# Side-chain changes in a minibinder against a VapC toxin

The target was a type II toxin-antitoxin system VapC family toxin from Ellagibacter.

Target sequence: MVVLDCCAALAMASRNEEGKAISSLLLSGEEITAPSLFVSEMAHAVAKYVKAGRISEVVAQEYLKNGIGYIDTFDDDKNLAAEALSESFCRGHSSYDMFYLVLARRTGATLFTLDKKMWALARDMHVNCIEEADLAEATA

Starting binder: SKLLKRLQKEFREESESLRAKVKAAQEAIAATGESFGEKFAMLRKAYESFGPDAARVEELRRQIVRNQ

Predicted starting complex, target first:
């Protein structure tokens, strides 16, 4: 089981080198999960790419559709919020990242992210996460 | 291959064992009369104690990736 964050899903949708590396680390038939806030984050991220001139509006809609389509199961933010908030107090970090980390910890899933801060938090929280070395090897 | 099938079987078994431990801890702690703050502190200790189990699951995952 995988918890997929927005930056990794966006890389997969754009089929860049990082997205190909992420896809190669997935196991056949593996369940992919995310907190429900993933949908809002994806919409925000692709809108920023359009504003920055990186992609067209048509391509942004395709990335959004594909990004949401990677997720087999969404966990409702209401189920995660109290624990995510508690972790944000304990660690002094944003509660948004804690939704992904809490979901991965509760399910024993591996967190798939390209965010270095999330890698550090995963280590501190004893959450399984993809490693930088695994990504580097997959892009070779 | 026989190696890949063995790794996949071990990964499923160790993953199911870890999930069962996490679920049991969540249910036991939820059943207490403690505050939210105390329950989450108890959960953090439980999750920390499962660190070796989680590390074994992740090592099996990496071995499957290398052999697929």
């Amino acid at each position: 089981m995988v918890v997929l964050d927005c930056c990794a899903a966006l890389a997969m949708a754009s089929r860049n080198e990082e997205g190909k590396a992420i896809s190669s680390l997935l196991l056949s038939g593996e369940e992919i999960t995310a907190p429900s806030l993933f949908v809002s984050e994806m919409a925000h991220a692709v809108a920023k790419y359009v504003k920055a001139g990186r992609i067209s509006e048509v391509v942004a809609q395709e990335y959004l559709k594909n990004g949401i389509g990677y997720i087999d199961t969404f966990d409702d933010d209401k189920n995660l919020a109290a624990e995510a908030l508690s972790e944000s107090f304990c660690r002094g970090h944003s509660s948004y990242d804690m939704f992904y980390l809490v979901l991965a910890r509760r399910t024993g899933a591996t967190l798939f992210t390209l965010d270095k801060k999330m890698w550090a938090l995963a280590r501190d929280m004893h959450v399984n996460c993809i490693e930088e070395a695994d990504l580097a090897e997959a892009t070779a | 291959s026989k190696l890949l099938k063995r790794l996949q079987k071990e990964f499923r078994e160790e993953s199911e064992s870890l999930r069962a431990k996490v679920k049991a801890a969540q249910e036991a702690i939820a059943a207490t009369g403690e505050s939210f703050g105390e329950k989450f502190a108890m959960l953090r200790k439980a999750y920390e104690s499962f660190g070796p189990d989680a590390a074994r699951v992740e090592e099996l995952r990496r071995q499957i990736v290398r052999n697929q």

Every structure and binding effect described here was predicted by computation, not measured.

## 1. V22L

V22L, in the binder's first helix, ranked far worse than the starting design, which remained the parent. Valine had rested against target R106, whereas the mutant could not be placed reliably on the target. Leucine's extra bulk may have been hard to accommodate in this background.

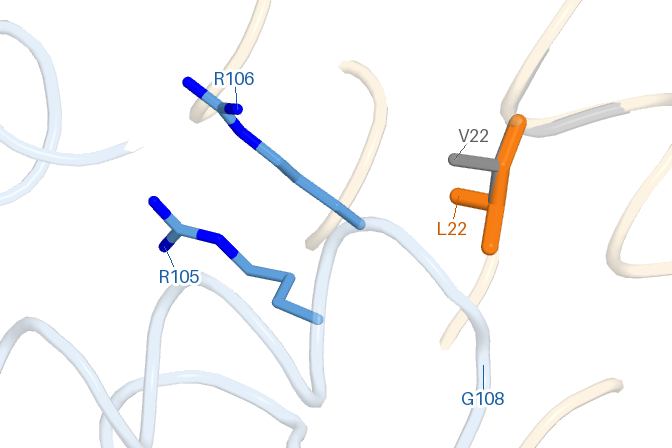
V22L overlaid on the parent's pose, with the old side chain gray, the new one orange, and target R105, R106 and G108 blue. These views use one predicted model apiece and draw its polar contacts as dashes; the text goes by what most predictions agree on, which may be fewer bonds.

## 2. V65E

By the model, V65E in the second helix made the binder far less likely to bind. Valine had made a hydrophobic contact with target L25. No dependable pose emerged, but burying a carboxylate against leucine would plausibly be costly.

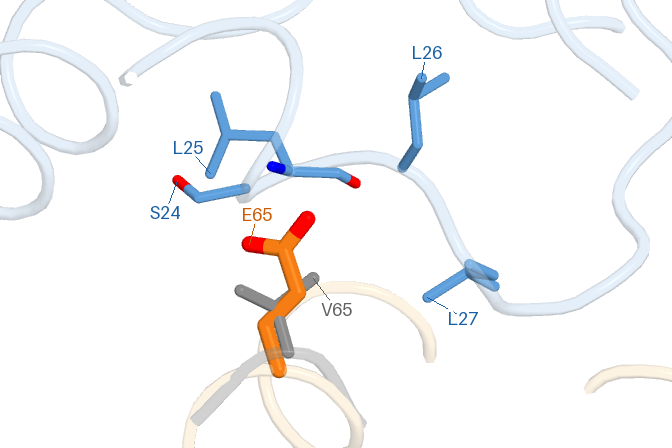
V65E overlaid on the parent's pose beside target S24 through L27.

## 3. Q68F

At the binder's C-terminus, Q68F ranked about the same as the parent and was not kept. Glutamine had hydrogen-bonded to the backbone of target L26, while phenylalanine found no lasting partner. That terminal bond apparently contributed little.

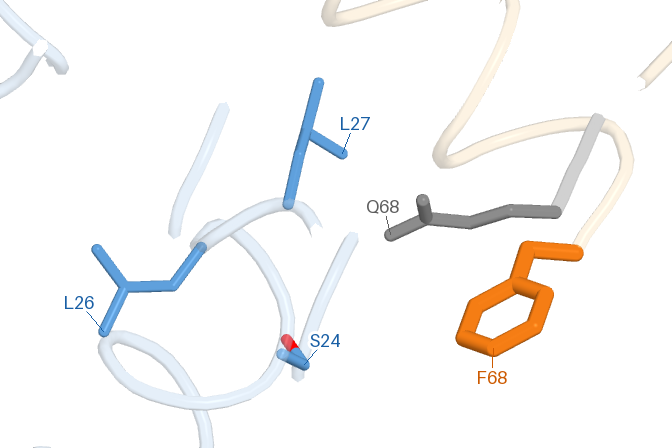
Q68F near target S24, L26 and L27.

## 4. V65Y

V65Y was predicted to destabilize the complex severely. No trustworthy pose showed what replaced valine's contact with target L25. Taken with V65E, this suggested a preference for a compact, nonpolar side chain.

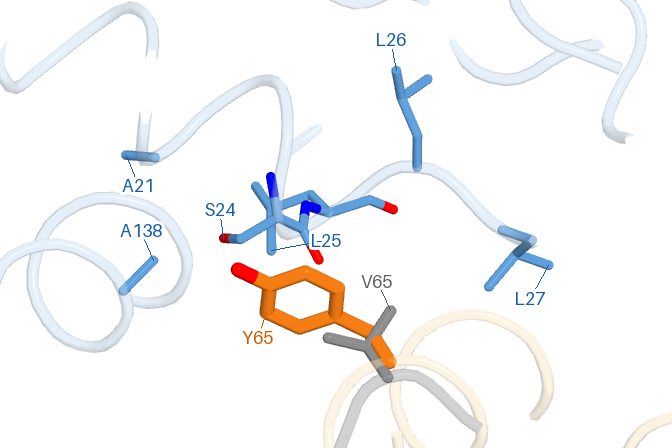
V65Y superimposed on the parent's pose near target S24, L25 and L27.

## 5. E58L

The second-helix mutant E58L ranked far higher and became the parent. Glutamate had lain against target T110 and N128, hydrogen-bonding to T110; leucine kept only the N128 contact. A charged group pays to shed water at an interface, and the hydrogen bond may not have repaid that cost.

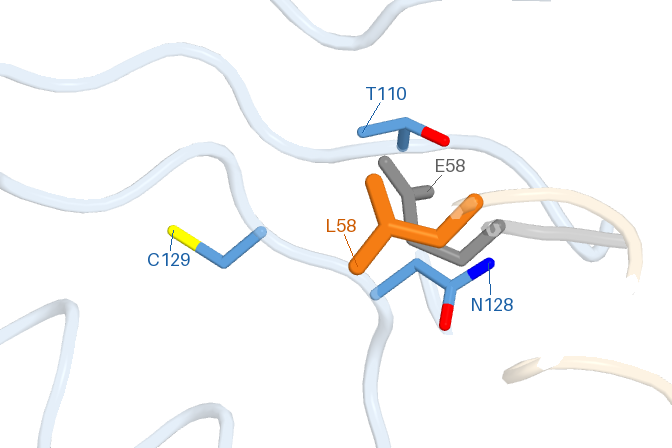
E58L beside target T110, N128 and C129.

## 6. R62Y

R62Y, one helical turn along, left the ranking essentially unchanged and was set aside. In the new parent, arginine formed a salt bridge with target D134. Tyrosine hydrogen-bonded to that aspartate and nestled against target L25, I130 and D134, perhaps making up for the lost charge pairing.

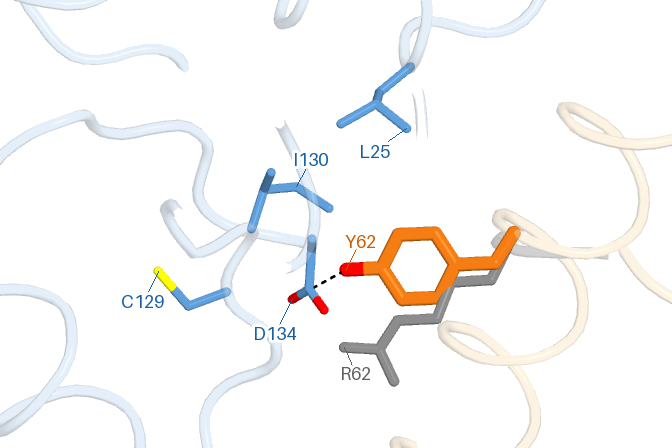
R62Y among target L25, I130 and D134.

## 7. V22L with L58 present

On the parent carrying E58L, V22L ranked better and was carried forward. The side chain's contact moved from target R106 to T107, and binder Q26 stopped packing against target R106.

Only E58L separated this mutant from the first, so the effect of V22L depended on its background. Possibly a better-seated second helix let the binder benefit from leucine's longer reach, though the contacts did not establish that.

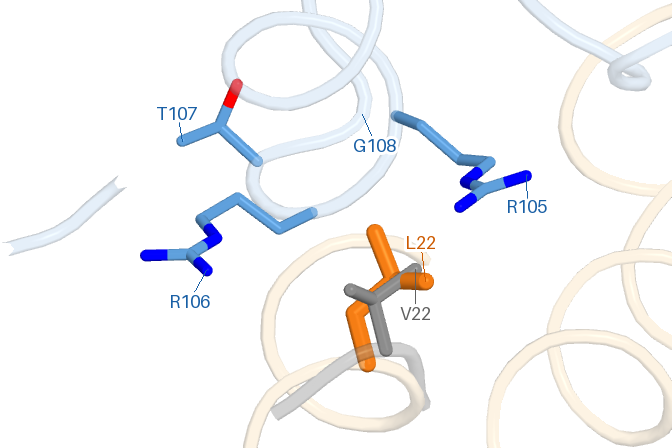
V22L next to target R105, R106, T107 and G108.

## 8. L58M

L58M ranked level with the parent, so leucine stayed. Methionine retained the contact with target N128 and also reached target T110, which binder R61 now touched and hydrogen-bonded to. The added contacts brought no clear advantage, and either hydrophobic side chain seemed to suit the site.

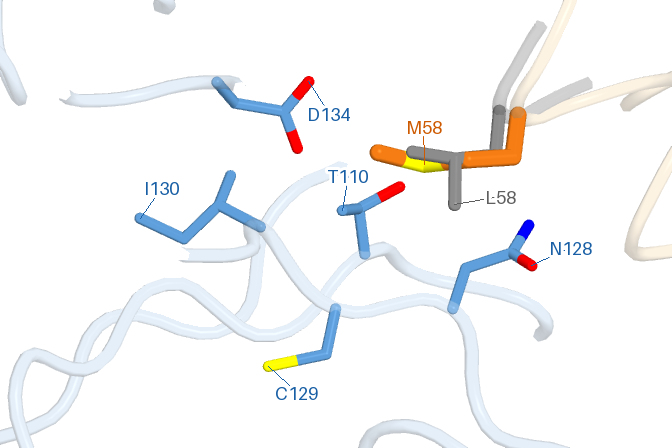
L58M near target T110, N128 and I130.

## 9. E48D

Shortening a second-helix acid with E48D was predicted neither to stabilize nor to destabilize the complex, and the parent stood. Glutamate had leaned on target H126, while aspartate only grazed target M125 and H126. Close packing here was probably dispensable.

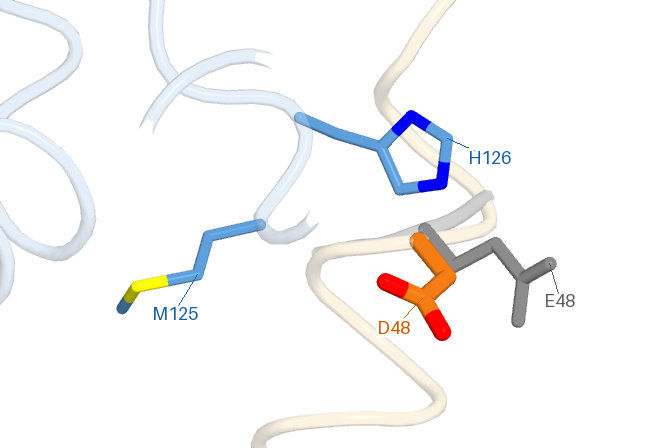
E48D beside target M125 and H126.

## 10. R62A

The R62A mutant ranked far lower. Alanine gave up the salt bridge to target D134 and made no persistent contact in its place. The binder also shifted, and its E48 came away from target H126. Since tyrosine had been tolerated, the position seemed to need a side chain that could reach and engage the aspartate, charged or not.

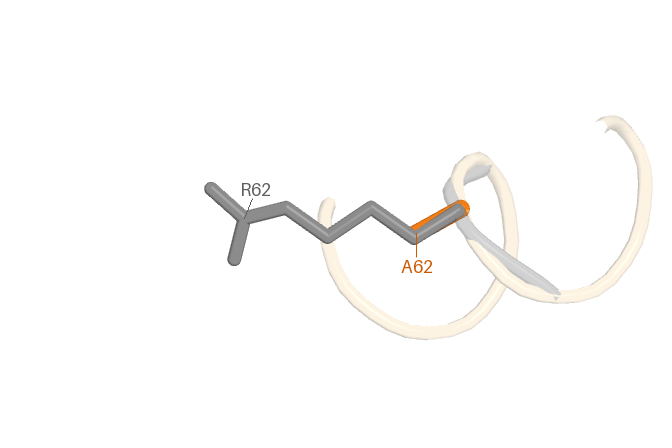
R62A, with the parent binder overlaid on the mutant's pose.

## 11. R61K

With R61K, the modelled binder was far less likely to bind. Arginine had done several jobs on the target: a hydrogen bond to the L25 backbone, packing against L27 and F112, and a salt bridge with E30. The mutant had no reliable placement. Lysine kept the charge, so the missing ingredient was probably arginine's reach or its flat guanidinium group, which donates hydrogen bonds in several directions.

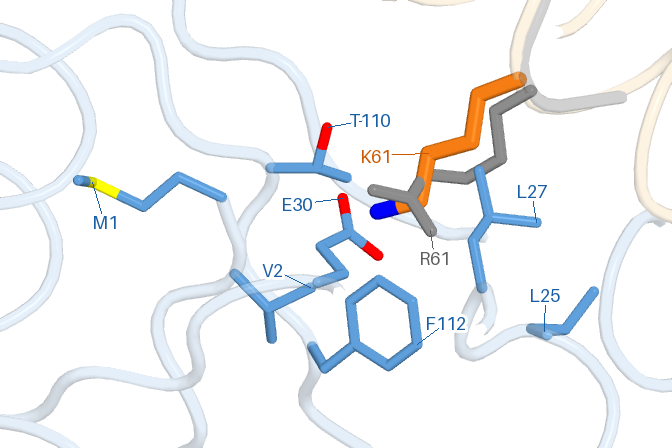
R61K overlaid on the parent's pose among target L25, L27, E30 and F112.

## 12. R61L

R61L ranked far worse than the parent. Its position on the target was uncertain, but leucine could supply neither arginine's bond to the target L25 backbone nor its pairing with target E30. Hydrophobicity alone appeared as inadequate here as charge alone.

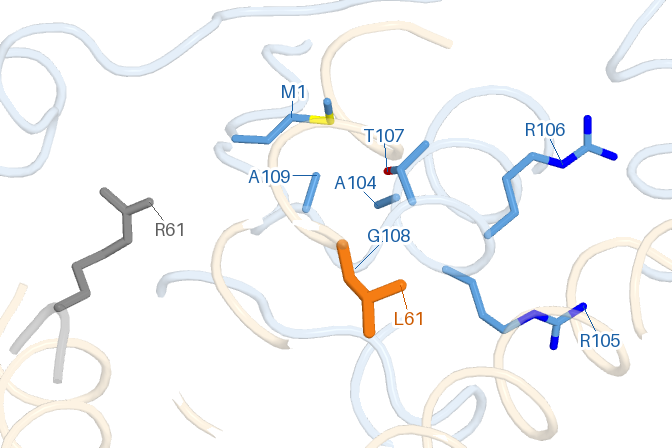
R61L superimposed on the parent's pose, shown with target M1 and A104 through A109.

## 13. V57D

The prediction for V57D, also in the second helix, was a strongly destabilized complex. Valine had only brushed target N128, and the mutant gave no convincing pose, so the contacts did not explain the drop. Aspartate might have been costly to desolvate, or might have weakened the helix.

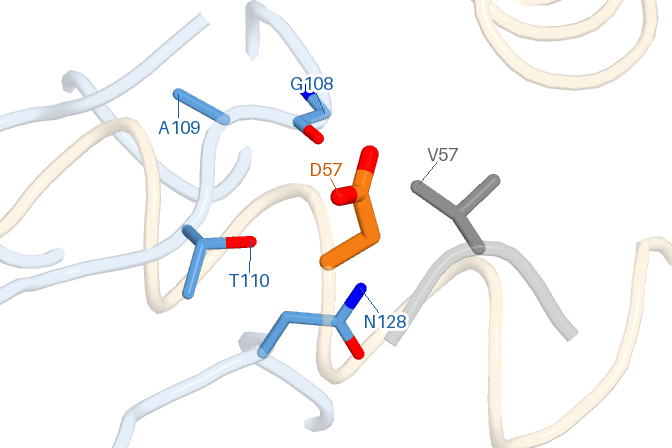
V57D overlaid on the parent's pose near target G108, A109, T110 and N128.

## 14. F40L

Earlier in the second helix, F40L ranked on a par with the parent and was not adopted. Phenylalanine had covered target A82, E83 and S86, but leucine reached only E83. Binder R44 lost its hydrogen bond to target S86, while binder F36 picked up target A82, possibly in compensation.

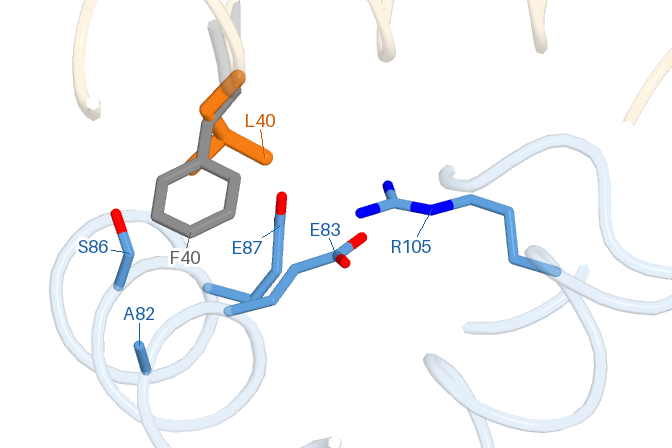
F40L facing target A82, E83, S86 and E87.

## 15. F40V

F40V was about as likely to bind, by the model, and the parent again stayed. In place of the ring's broad contact, valine merely skimmed target S86 and E87. Once more, binder F36 met target A82 and binder R44 lost its bond to target S86. An aromatic ring at position 40 thus looked optional.

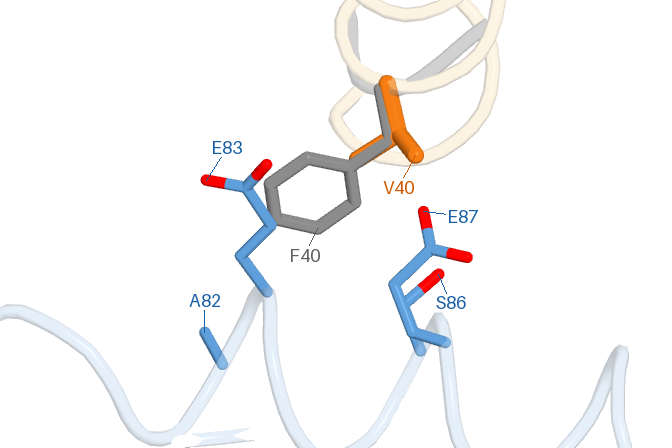
F40V alongside target A82, E83, S86 and E87.

## 16. F11Y

Adding a hydroxyl in the first helix with F11Y made no real difference to the ranking, so phenylalanine was retained. The ring stayed against target L27 and gained a hydrogen bond to target E30, while binder R61 gained contact with target T110. The new bond may simply have replaced bonds to water.

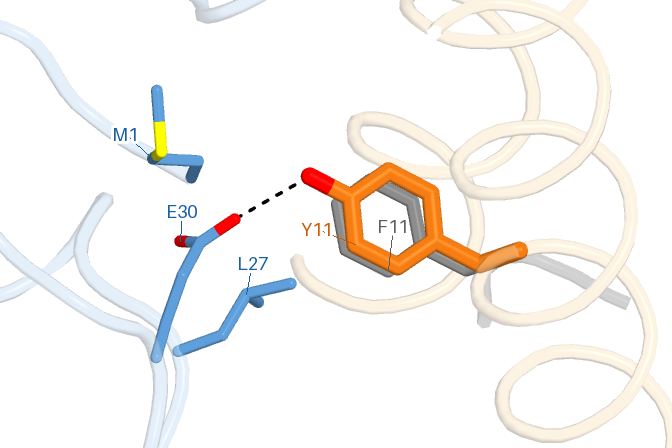
F11Y near target M1, L27 and E30.

## 17. Y47W

Y47W, in the second helix, ranked lower and was dropped. Tyrosine had lain against target R105 and R106. Tryptophan touched target R105, G108 and H126 and hydrogen-bonded to the backbone of M125 and H126. Elsewhere, binder F11 reached target E30 and binder R19 formed a salt bridge with target E31, but binder E48 lost target H126. The contacts gave no clear reason for the decline; perhaps fitting the larger ring cost more than the new interactions returned.

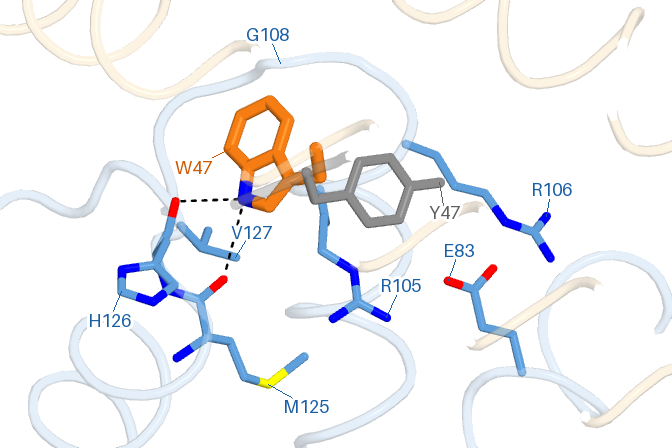
Y47W among target R105, R106, G108, M125 and H126.

## The final design and what this target wants

The best design overall carried E58L and V22L, and it ranked far better than the start, with a confidently predicted interface.

Final binder: SKLLKRLQKEFREESESLRAKLKAAQEAIAATGESFGEKFAMLRKAYESFGPDAARVLELRRQIVRNQ

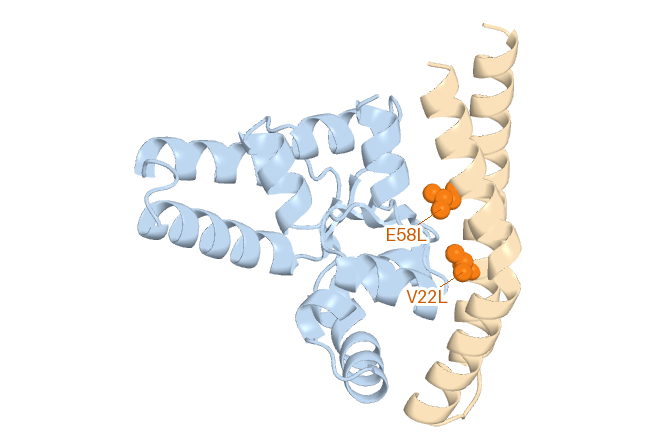
The final complex, with the target pale blue, the binder pale orange, and the V22L and E58L side chains as orange spheres.

The predictions favored an interface anchored on the later part of the binder's second helix. Position 58 did best with a hydrophobic side chain, leucine or methionine, against target N128. Position 61 called for arginine, which linked target L25, L27, E30 and F112. Position 62 needed something long enough to bond with target D134, either arginine or tyrosine, and position 65 favored compact valine against target L25.

Further along the interface, tyrosine was preferred to tryptophan at binder position 47, beside target R105 and R106. Leucine at binder position 22 helped only once L58 was present. Binder positions 11, 40, 48 and 68 tolerated the mutations tried without gaining from them.

The predictions argued against acids at binder positions 57, 58 and 65, a bulky ring at 65, alanine at 62, and lysine or leucine at 61. They also gave little reason to pursue extra contacts for their own sake: several mutants added hydrogen bonds without ranking higher, while the largest gain came from a mutation that gave one up.